User: The target is spermidine N(1)-acetyltransferase from Bacillaceae, an enzyme that acetylates polyamines, and the binder is a 65-residue minibinder.

Target sequence: MNIRLLAKEDADVYFELRLRALKDHPESFILSYEEEYEKEIADIRNYFPSSQSEFVVGAFMESQLVGIVGFQQQKPLKVQHKGDIWGMYVAPEARGKGLGKKLLKAAVEQAFSKTNVLQIYLAVAAKNEGAKALYKSLGFTSYAYEKRALQVDGEFIDEEHMVLSIKSL

Starting binder: VISFDDLDAEELAYLRVFRLFSRLRGRSIQDFFWDDNALYARFDNGFWYRVDREDGLFIIERLDD

Predicted complex (target, then binder):
């Protein structure tokens, strides 16, 4: 099992796994499967986030990409001390192995060590107790509850907003 | 254009939640008002949101049409 930053050459396998994530758990993502599916693979490769301020961490089992998490430092100058975790997914065949925690820890450590970010934010479906427990285990705390944050197939999904502040490395 | 000069510390805390939320959604706040321990804000997508506080958490809700 190998956890590393993804590069442009990983874009095709990343795109496949992200599309799977959007189909499997539409309640966990702002973009729909249909919106993401319409993107050109050439654009995915060309604009793949592979910088210090914007990146994807991937988890591989025997050369197969089975988990992903994205990070983006906020772009306006006055708020560059803030960043966001997005796109967290672990494939069902790789669950129950602590991979989600390893992915998230790697993304957080990369963000704090390679950027000037002091706070990392995320949103999670309020009913997703497993993901919330995972985030809390790394020190994320809830600060807001958003009613009817998403609508998926006519059903409203509430979200919790969580933050991790840098205290000491 | 929203001015923060007239808000007290409690109102600023609610507004900071809205500003954080607006950045996460890529939206701008166009108007706001305070009523009965809740902050209401209209975003540039035309929707009104309410932030109140319950059990130590800020509660964010989009108001329906």
């Amino acid at each position: 099992m190998n956890i590393r930053l993804l590069a442009k050459e990983d874009a095709d396998v990343y795109f496949e796994l992200r599309l799977r994530a959007l189909k499997d758990h539409p309640e966990s993502f702002i973009l729909s499967y249909e919106e993401e599916y319409e993107k050109e693979i050439a654009d995915i490769r060309n604009y793949f986030p592979s910088s210090q301020s914007e990146f994807v961490v991937g988890a591989f089992m025997e050369s197969q990409l089975v988990g992903i998490v994205g990070f983006q430092q906020q772009k306006p100058l006055k708020v560059q001390h803030k960043g966001d975790i997005w796109g967290m997914y672990v494939a069902p065949e790789a669950r129950g192995k602590g991979l989600g925690k390893k992915l998230l820890k790697a993304a957080v450590e990369q963000a704090f060590s390679k950027t000037n970010v002091l706070q990392i934010y995320l949103a999670v479906a309020a009913k997703n107790e497993g993901a919330k427990a995972l985030y809390k285990s790394l020190g994320f705390t809830s600060y807001a509850y958003e009613k009817r944050a998403l609508q998926v197939d006519g059903e409203f999904i509430d979200e919790e907003h969580m933050v991790l502040s840098i205290k000491s490395l | 254009v929203i001015s923060f000069d007239d808000l007290d510390a409690e109102e600023l805390a609610y507004l900071r939640v809205f500003r954080l939320f607006s950045r996460l959604r890529g939206r701008s706040i166009q108007d706001f008002f305070w009523d009965d321990n809740a902050l209401y804000a209209r975003f540039d997508n035309g929707f009104w949101y309410r932030v109140d506080r319950e059990d130590g958490l800020f509660i964010i809700e989009r108001l329906d049409d």

What is the site like?

Reply: It consists mostly of strands, with some loop residues, and mixes aromatic, acidic and basic side chains. All structures and binding outcomes here come from computational prediction, not measurement.

User: Is a variant with tyrosine in place of Leu20, in the binder's first helix, and alanine in place of Ile59, in its fourth strand, going to bind worse?

Reply: The starting binder cannot be placed reliably on the target, so the old contacts are unknown. Yes, it is predicted to bind worse. Its placement is also uncertain, leaving no structural explanation. The start remains the reference, meaning the best design so far, on which each new variant is built.

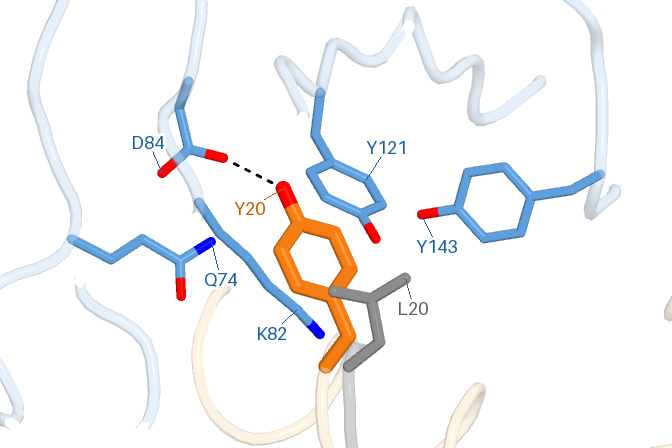
Tyrosine in place of Leu20, with the old side chain gray, the new one orange, and target Gln74, Lys82, Asp84, Tyr121 and Tyr143 blue. These views use one predicted model apiece and draw its polar contacts as dashes; the text follows the consensus of the predictions, so the two can differ.

User: Is binding lower or higher with histidine in place of Phe58, in the fourth strand?

Reply: Phe58 has no dependable contacts to go by. Predicted binding is lower. The binder still finds no clear position, so the cause is unknown and the reference stands.

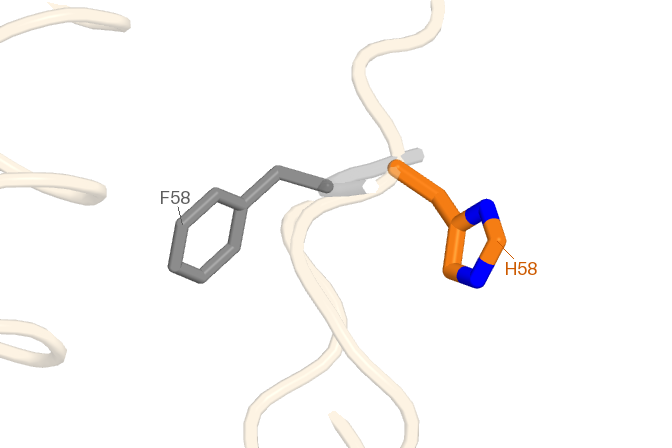
Histidine in place of Phe58, with the old binder overlaid on the new pose and no target residue near enough to draw.

User: What is the expected outcome of glutamine in place of Leu20?

Reply: The leucine's partners are unknown. Binding probably improves, and this becomes the reference. The binder now has a defined position, with Gln20 against target Lys82, Tyr121 and Tyr143. A polar side chain may suit this partly charged patch better than leucine.

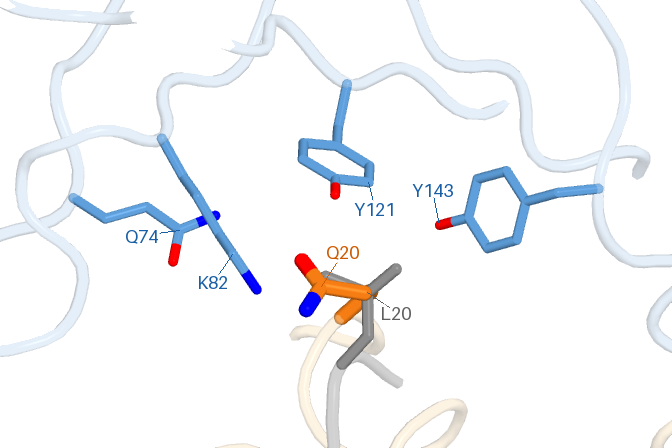
Glutamine in place of Leu20, with target Gln74, Lys82, Tyr121 and Tyr143.

User: Will a variant with glutamate in place of Gln20 and lysine in place of Arg62 bind worse?

Reply: Gln20 rests on that patch, while Arg62, in the fourth strand, grazes target Arg148. No, the prediction is about equal, so the reference stays. Glu20 forms a salt bridge with target Lys82 and keeps Tyr121 but leaves Tyr143, and Lys62 makes a backbone hydrogen bond to Arg148. Binder Arg23 loses its bridge to target Glu146 and approaches the like-charged Lys82, while binder Arg25 switches from Asp84 to Glu146. Gains and losses may cancel.

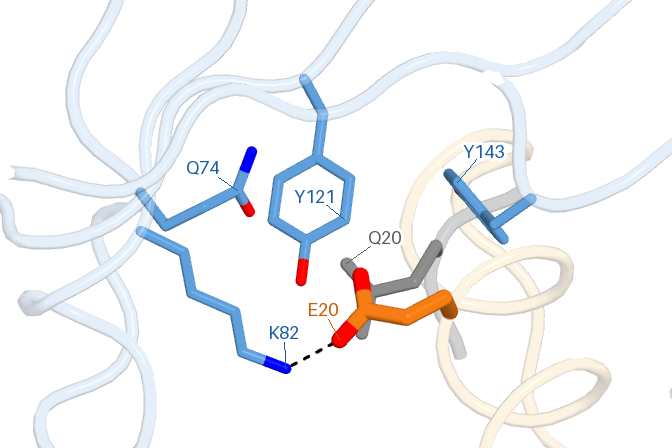
Glutamate in place of Gln20, with target Gln74, Lys82, Tyr121 and Tyr143.

User: Is binding lower or higher with asparagine in place of Phe21?

Reply: This helix residue lies against target Ala144, Glu146 and His161. Predicted binding is higher, and the mutation is kept. Asn21 hydrogen-bonds to Glu146, although binder Val17 and Ile59 lose their respective contacts with target Tyr143 and Tyr145. Removing a bulky ring beside a carboxylate may matter as much as the new bond.

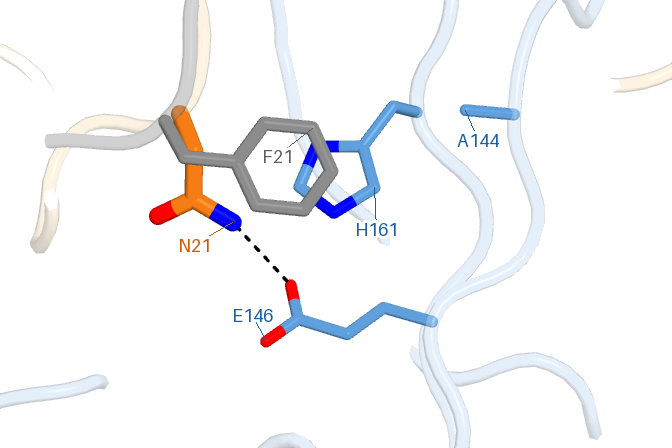
Asparagine in place of Phe21, with target Ala144, Glu146 and His161.

User: What is expected from histidine in place of Phe58 on this reference?

Reply: The backbone of Phe58 hydrogen-bonds to those of target Tyr143 and Tyr145, and the residue leans on Ala144. Binding is probably greatly diminished. His58 retains the backbone pairing but loses Ala144, while binder Arg25 and Ile59 gain contact with target Gln74 and Tyr145, respectively. Poorer nonpolar packing may contribute in this setting, though it hardly explains so large a drop.

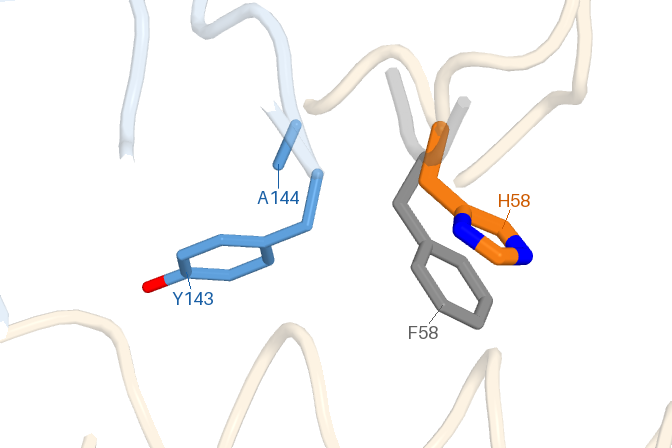
Histidine in place of Phe58, with target Tyr143 and Ala144.

User: Is a variant with phenylalanine in place of Arg23 and threonine in place of Arg25 going to bind worse?

Reply: In the helix, Arg23 touches target Ile30 and forms a salt bridge with Glu146, while Arg25 pairs with Asp84. Yes, it is predicted to be far worse. The binder no longer settles into a reliable position. Losing both positive charges facing these acids is a plausible cause, but the mutations cannot be judged separately.

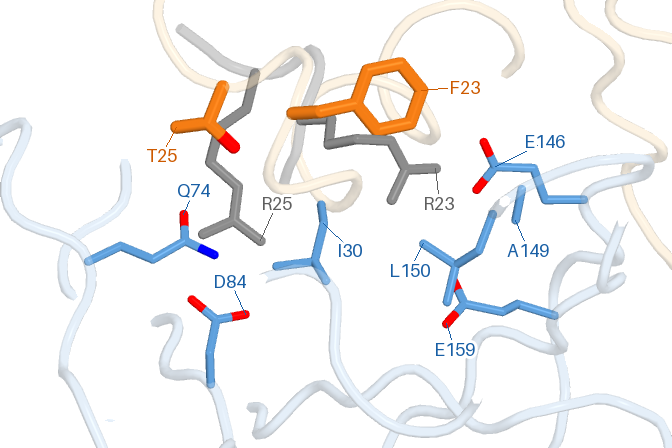
Phenylalanine in place of Arg23 and threonine in place of Arg25, with target residues including Ile30, Asp84 and Glu146.

User: Does binding go down or up with alanine in place of Glu10?

Reply: Glu10, early in the helix, has no lasting contact with the target. Neither: predicted binding is essentially the same, and the mutation is not kept. Alanine makes no steady contact either, suggesting this position lies outside the interface.

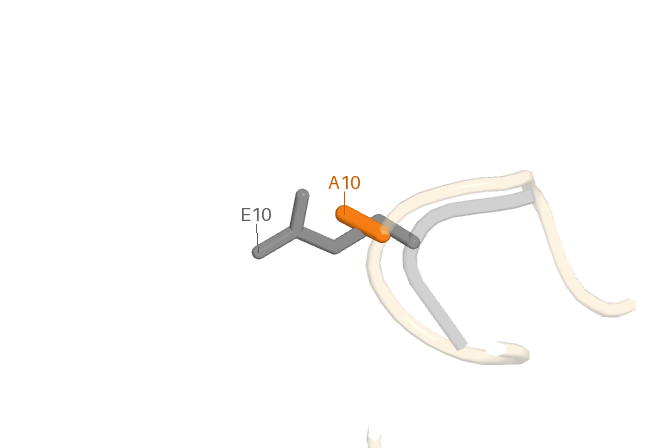
Alanine in place of Glu10, with no target residue close enough to show.

User: What is the expected outcome of histidine in place of Arg23 and arginine in place of Leu24?

Reply: Arg23 contacts target Ile30 and Glu146, whereas Leu24 has no consistent partner. Binding probably improves, and both mutations enter the reference. His23 sits against target Gln74 and hydrogen-bonds to Asp84. Arg24 reaches Ile30 and Ala123 and forms a salt bridge with Glu159.

Binder Gln20 also gains hydrogen bonds to Gln74 and Asp84, and Val17 regains Tyr143, although Arg25 gives up Asp84. Together, the mutations seem to fit the helix better to this polar surface.

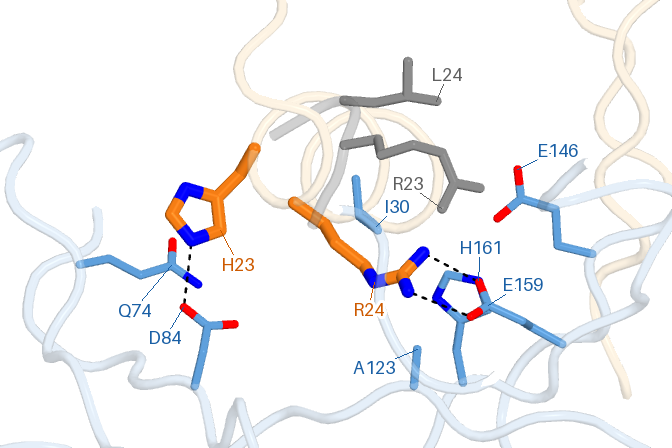
Histidine in place of Arg23 and arginine in place of Leu24, with the old binder overlaid on the new pose and target residues including Ile30, Gln74, Asp84, Ala123 and Glu159.

User: Will the variant with alanine in place of Ser22 bind worse?

Reply: Ser22 does not steadily touch the target. No, it is predicted to bind better, and Ala22 is carried forward. Alanine has no steady partner either, so contacts do not explain the gain. Its greater tendency to form helices may help.

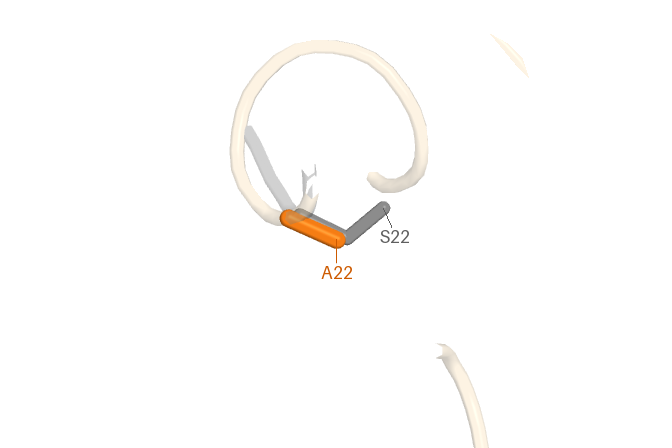
Alanine in place of Ser22, with no target residue within drawing range.

User: Is binding lower or higher with asparagine in place of Arg25 and leucine in place of Glu61?

Reply: Arg25 now pairs with target Glu146 and hydrogen-bonds to the Ala149 backbone. Glu61, in the fourth strand, lies along target Lys147 and forms a salt bridge with Arg148. Predicted binding is lower. Asn25 has no stable contact, Leu61 keeps only Lys147, and binder Arg62 loses its backbone hydrogen bond to Arg148. The lost polar interactions probably matter, though either mutation could be responsible.

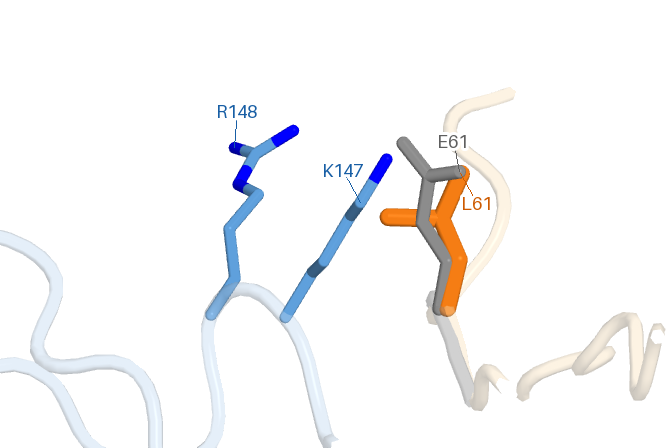
Leucine in place of Glu61, with target Lys147 and Arg148.

User: What should we expect from phenylalanine in place of Arg24?

Reply: Arg24 touches target Ile30 and Ala123 and pairs with Glu159. Binding probably falls sharply. Phe24 holds none of these contacts. Binder Gln20 loses its hydrogen bonds and His23 leaves target Gln74, while Arg25 moves onto Gln74 and Asp84. The long, positive side chain at 24 appears to help position its neighbours too.

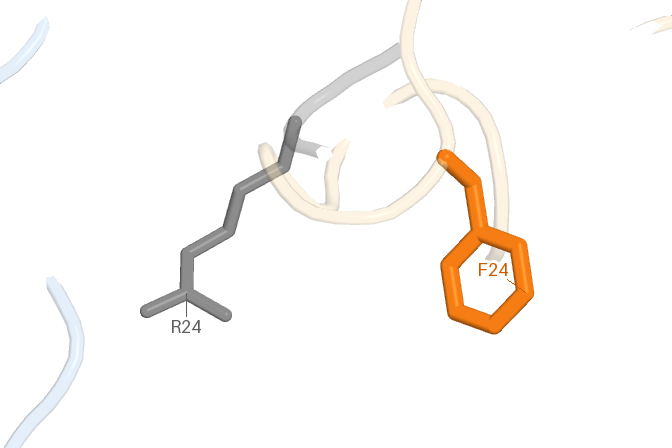
Phenylalanine in place of Arg24, with the old binder overlaid on the new pose and no target residue near enough to draw.

User: Is the variant with tyrosine in place of Phe58 going to bind worse?

Reply: Phe58 pairs through its backbone with target Tyr143 and Tyr145 and touches Ala144. No, it is predicted to bind about equally, and phenylalanine stays. Tyr58 preserves all these contacts, so the added hydroxyl seems tolerated without being useful.

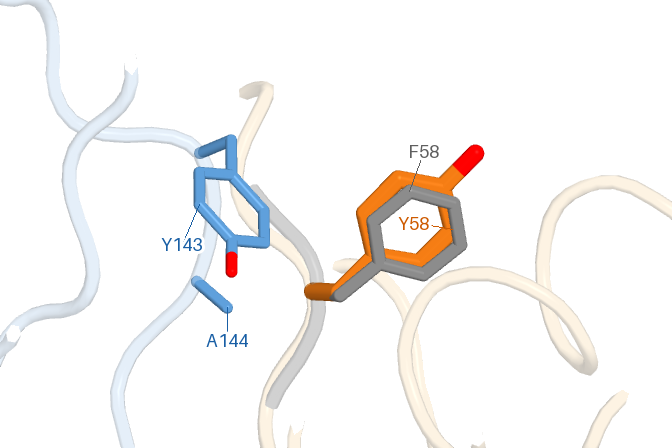
Tyrosine in place of Phe58, with target Tyr143 and Ala144.

User: Is binding lower or higher with tryptophan in place of Ile60?

Reply: Ile60 continues the strand pairing, with backbone hydrogen bonds to target Tyr145 and Lys147, and rests against Glu146. Predicted binding is much lower. Trp60 has the same contacts, so they do not account for the loss. The large ring may be hard to accommodate, and β-branched isoleucine generally suits strands well.

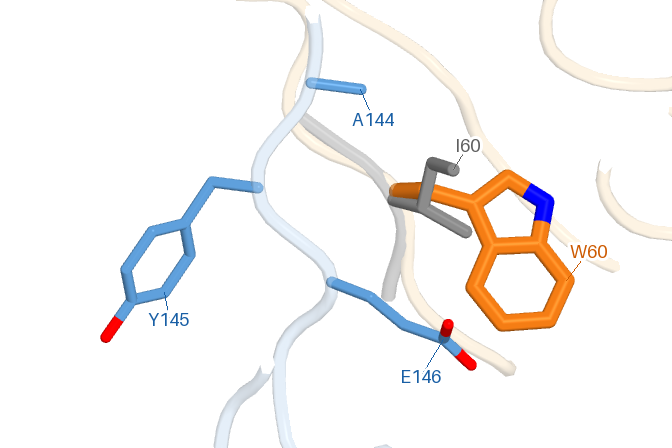
Tryptophan in place of Ile60, with target Ala144, Tyr145 and Glu146.

User: What is the expected outcome of tyrosine in place of Arg25 together with histidine in place of Phe58?

Reply: Arg25 engages target Glu146 and the Ala149 backbone, and Phe58 lies along Tyr143 to Tyr145. Binding is probably diminished. Tyr25 touches target Ile30 and Glu146 and hydrogen-bonds to Glu146 and the Ala149 backbone, but cannot form a salt bridge. His58 keeps the strand contacts, including Ala144, and binder His23 gains a hydrogen bond to Gln74. The cost could come from the lost charge, the more polar ring at 58, or both.

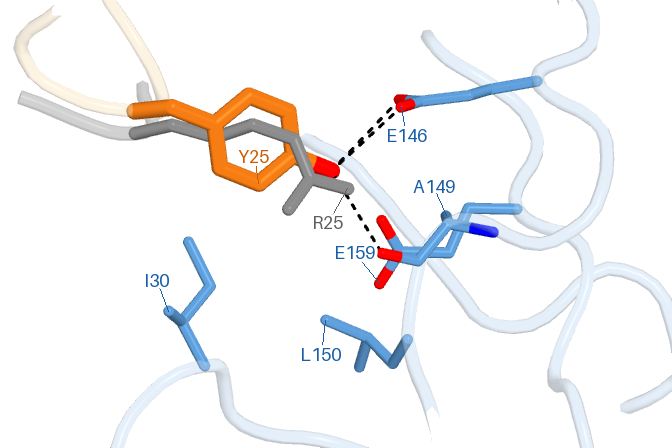
Tyrosine in place of Arg25, with target Ile30, Glu146, Ala149, Leu150 and Glu159.

User: Will methionine in place of Glu61 make binding worse?

Reply: Glu61 contacts target Lys147 and pairs with Arg148. No, predicted binding is about equal, and the reference is unchanged. Met61 keeps Lys147 without the salt bridge, which therefore looks dispensable. This hints that losing Arg25 is the costlier change in the earlier variant with Asn25 and Leu61.

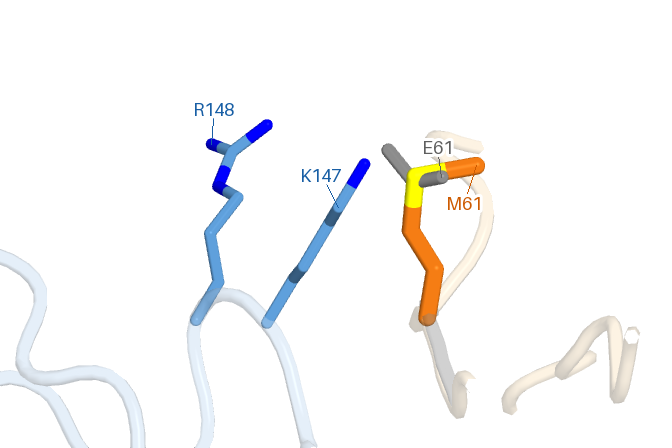
Methionine in place of Glu61, with target Lys147 and Arg148.

User: Is binding lower or higher with leucine in place of Asn21 and glycine in place of Phe32?

Reply: Asn21 hydrogen-bonds to target Glu146, while Phe32, in the binder's first strand, has no regular target partner. Predicted binding is higher, and both mutations are kept. Leu21 only brushes Glu146 and His161, and Gly32 makes no steady contact. The contacts leave the gain unexplained and neither mutation can take sole credit, but the Asn21 hydrogen bond appears unnecessary.

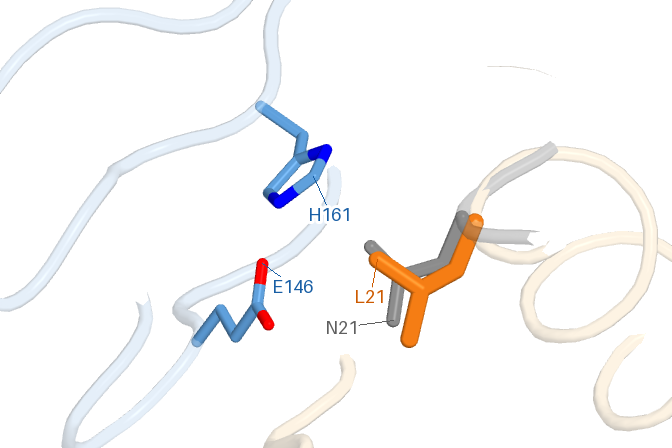
Leucine in place of Asn21, with target Glu146 and His161.

User: What is expected from glutamate in place of Arg27 and histidine in place of Phe58?

Reply: Arg27 is in a loop with no persistent target contact, and Phe58 still lies along target Tyr143 to Tyr145. Binding is probably unchanged, so neither mutation is adopted. Glu27 finds no partner, and His58 retains the backbone pairing and Ala144. Histidine's cost may depend on the surrounding sequence, or Glu27 may offset it.

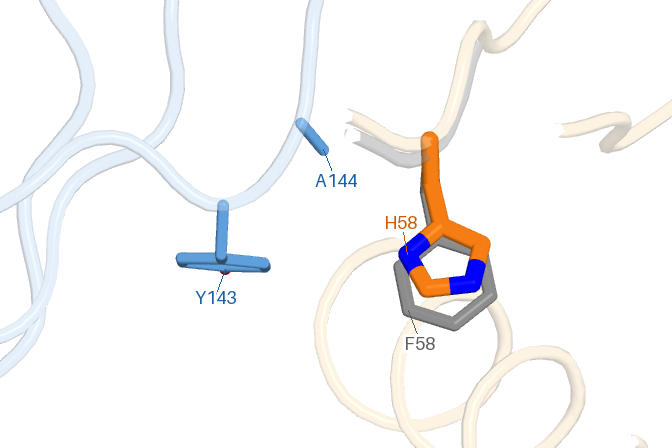
Histidine in place of Phe58, with target Tyr143 and Ala144.

User: Is the variant with lysine in place of Gln20 going to bind worse?

Reply: Gln20 hydrogen-bonds to target Gln74 and Asp84 and rests on Tyr121. Yes, it is predicted to be far worse. Lys20 touches Tyr121 and Tyr143 but makes neither hydrogen bond, and binder Val17 loses Tyr143. Unlike an amide, charged lysine cannot both donate and accept hydrogen bonds, and nearby target Lys82 may repel it.

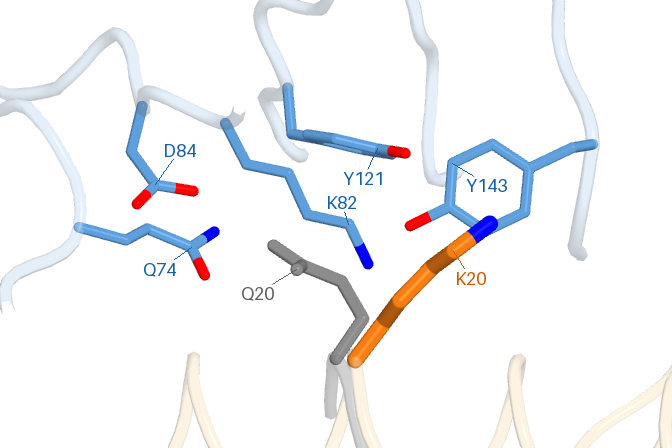
Lysine in place of Gln20, with target Gln74, Lys82, Asp84, Tyr121 and Tyr143.

User: Which design is best overall?

Reply: The current reference, which differs from the start at Gln20, Leu21, Ala22, His23, Arg24 and Gly32. It is predicted to bind far better, with a confidently modelled interface.

Final binder: VISFDDLDAEELAYLRVFRQLAHRRGRSIQDGFWDDNALYARFDNGFWYRVDREDGLFIIERLDD

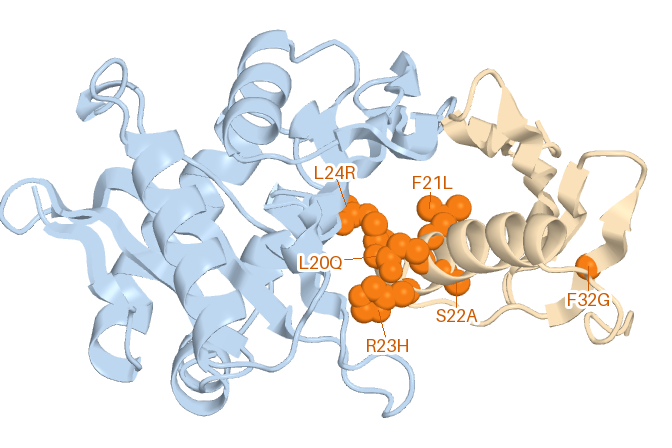
The final complex, with the target pale blue, the binder pale orange and side chains that differ from the start as orange spheres.

User: What does this target want from a binder?

Reply: The predictions favor a polar helix face alongside a paired strand. On the helix, they favor glutamine at 20 to hydrogen-bond with target Gln74 and Asp84, and histidine at 23 beside it, together with arginines at 24 and 25. In the final model, Arg24 rests on target Ala123, Arg25 pairs with Glu146 and Glu159, and Val17 adds nonpolar contact with Tyr143. Alanine is favored at 22, and something smaller than phenylalanine at 21.

On the strand, binder positions 58 and 60 pair with the backbone of target Tyr143, Tyr145 and Lys147, with phenylalanine or tyrosine favored at 58 and isoleucine at 60. Binder Leu57, Ile59 and Glu61 add packing, though 61 need not be charged, and Asp65 forms a salt bridge with target Arg148.

The predictions argue against lysine at 20, phenylalanine at 24 and tryptophan at 60. Histidine at 58 is risky, and so is replacing Arg25, although that evidence comes only from paired mutations.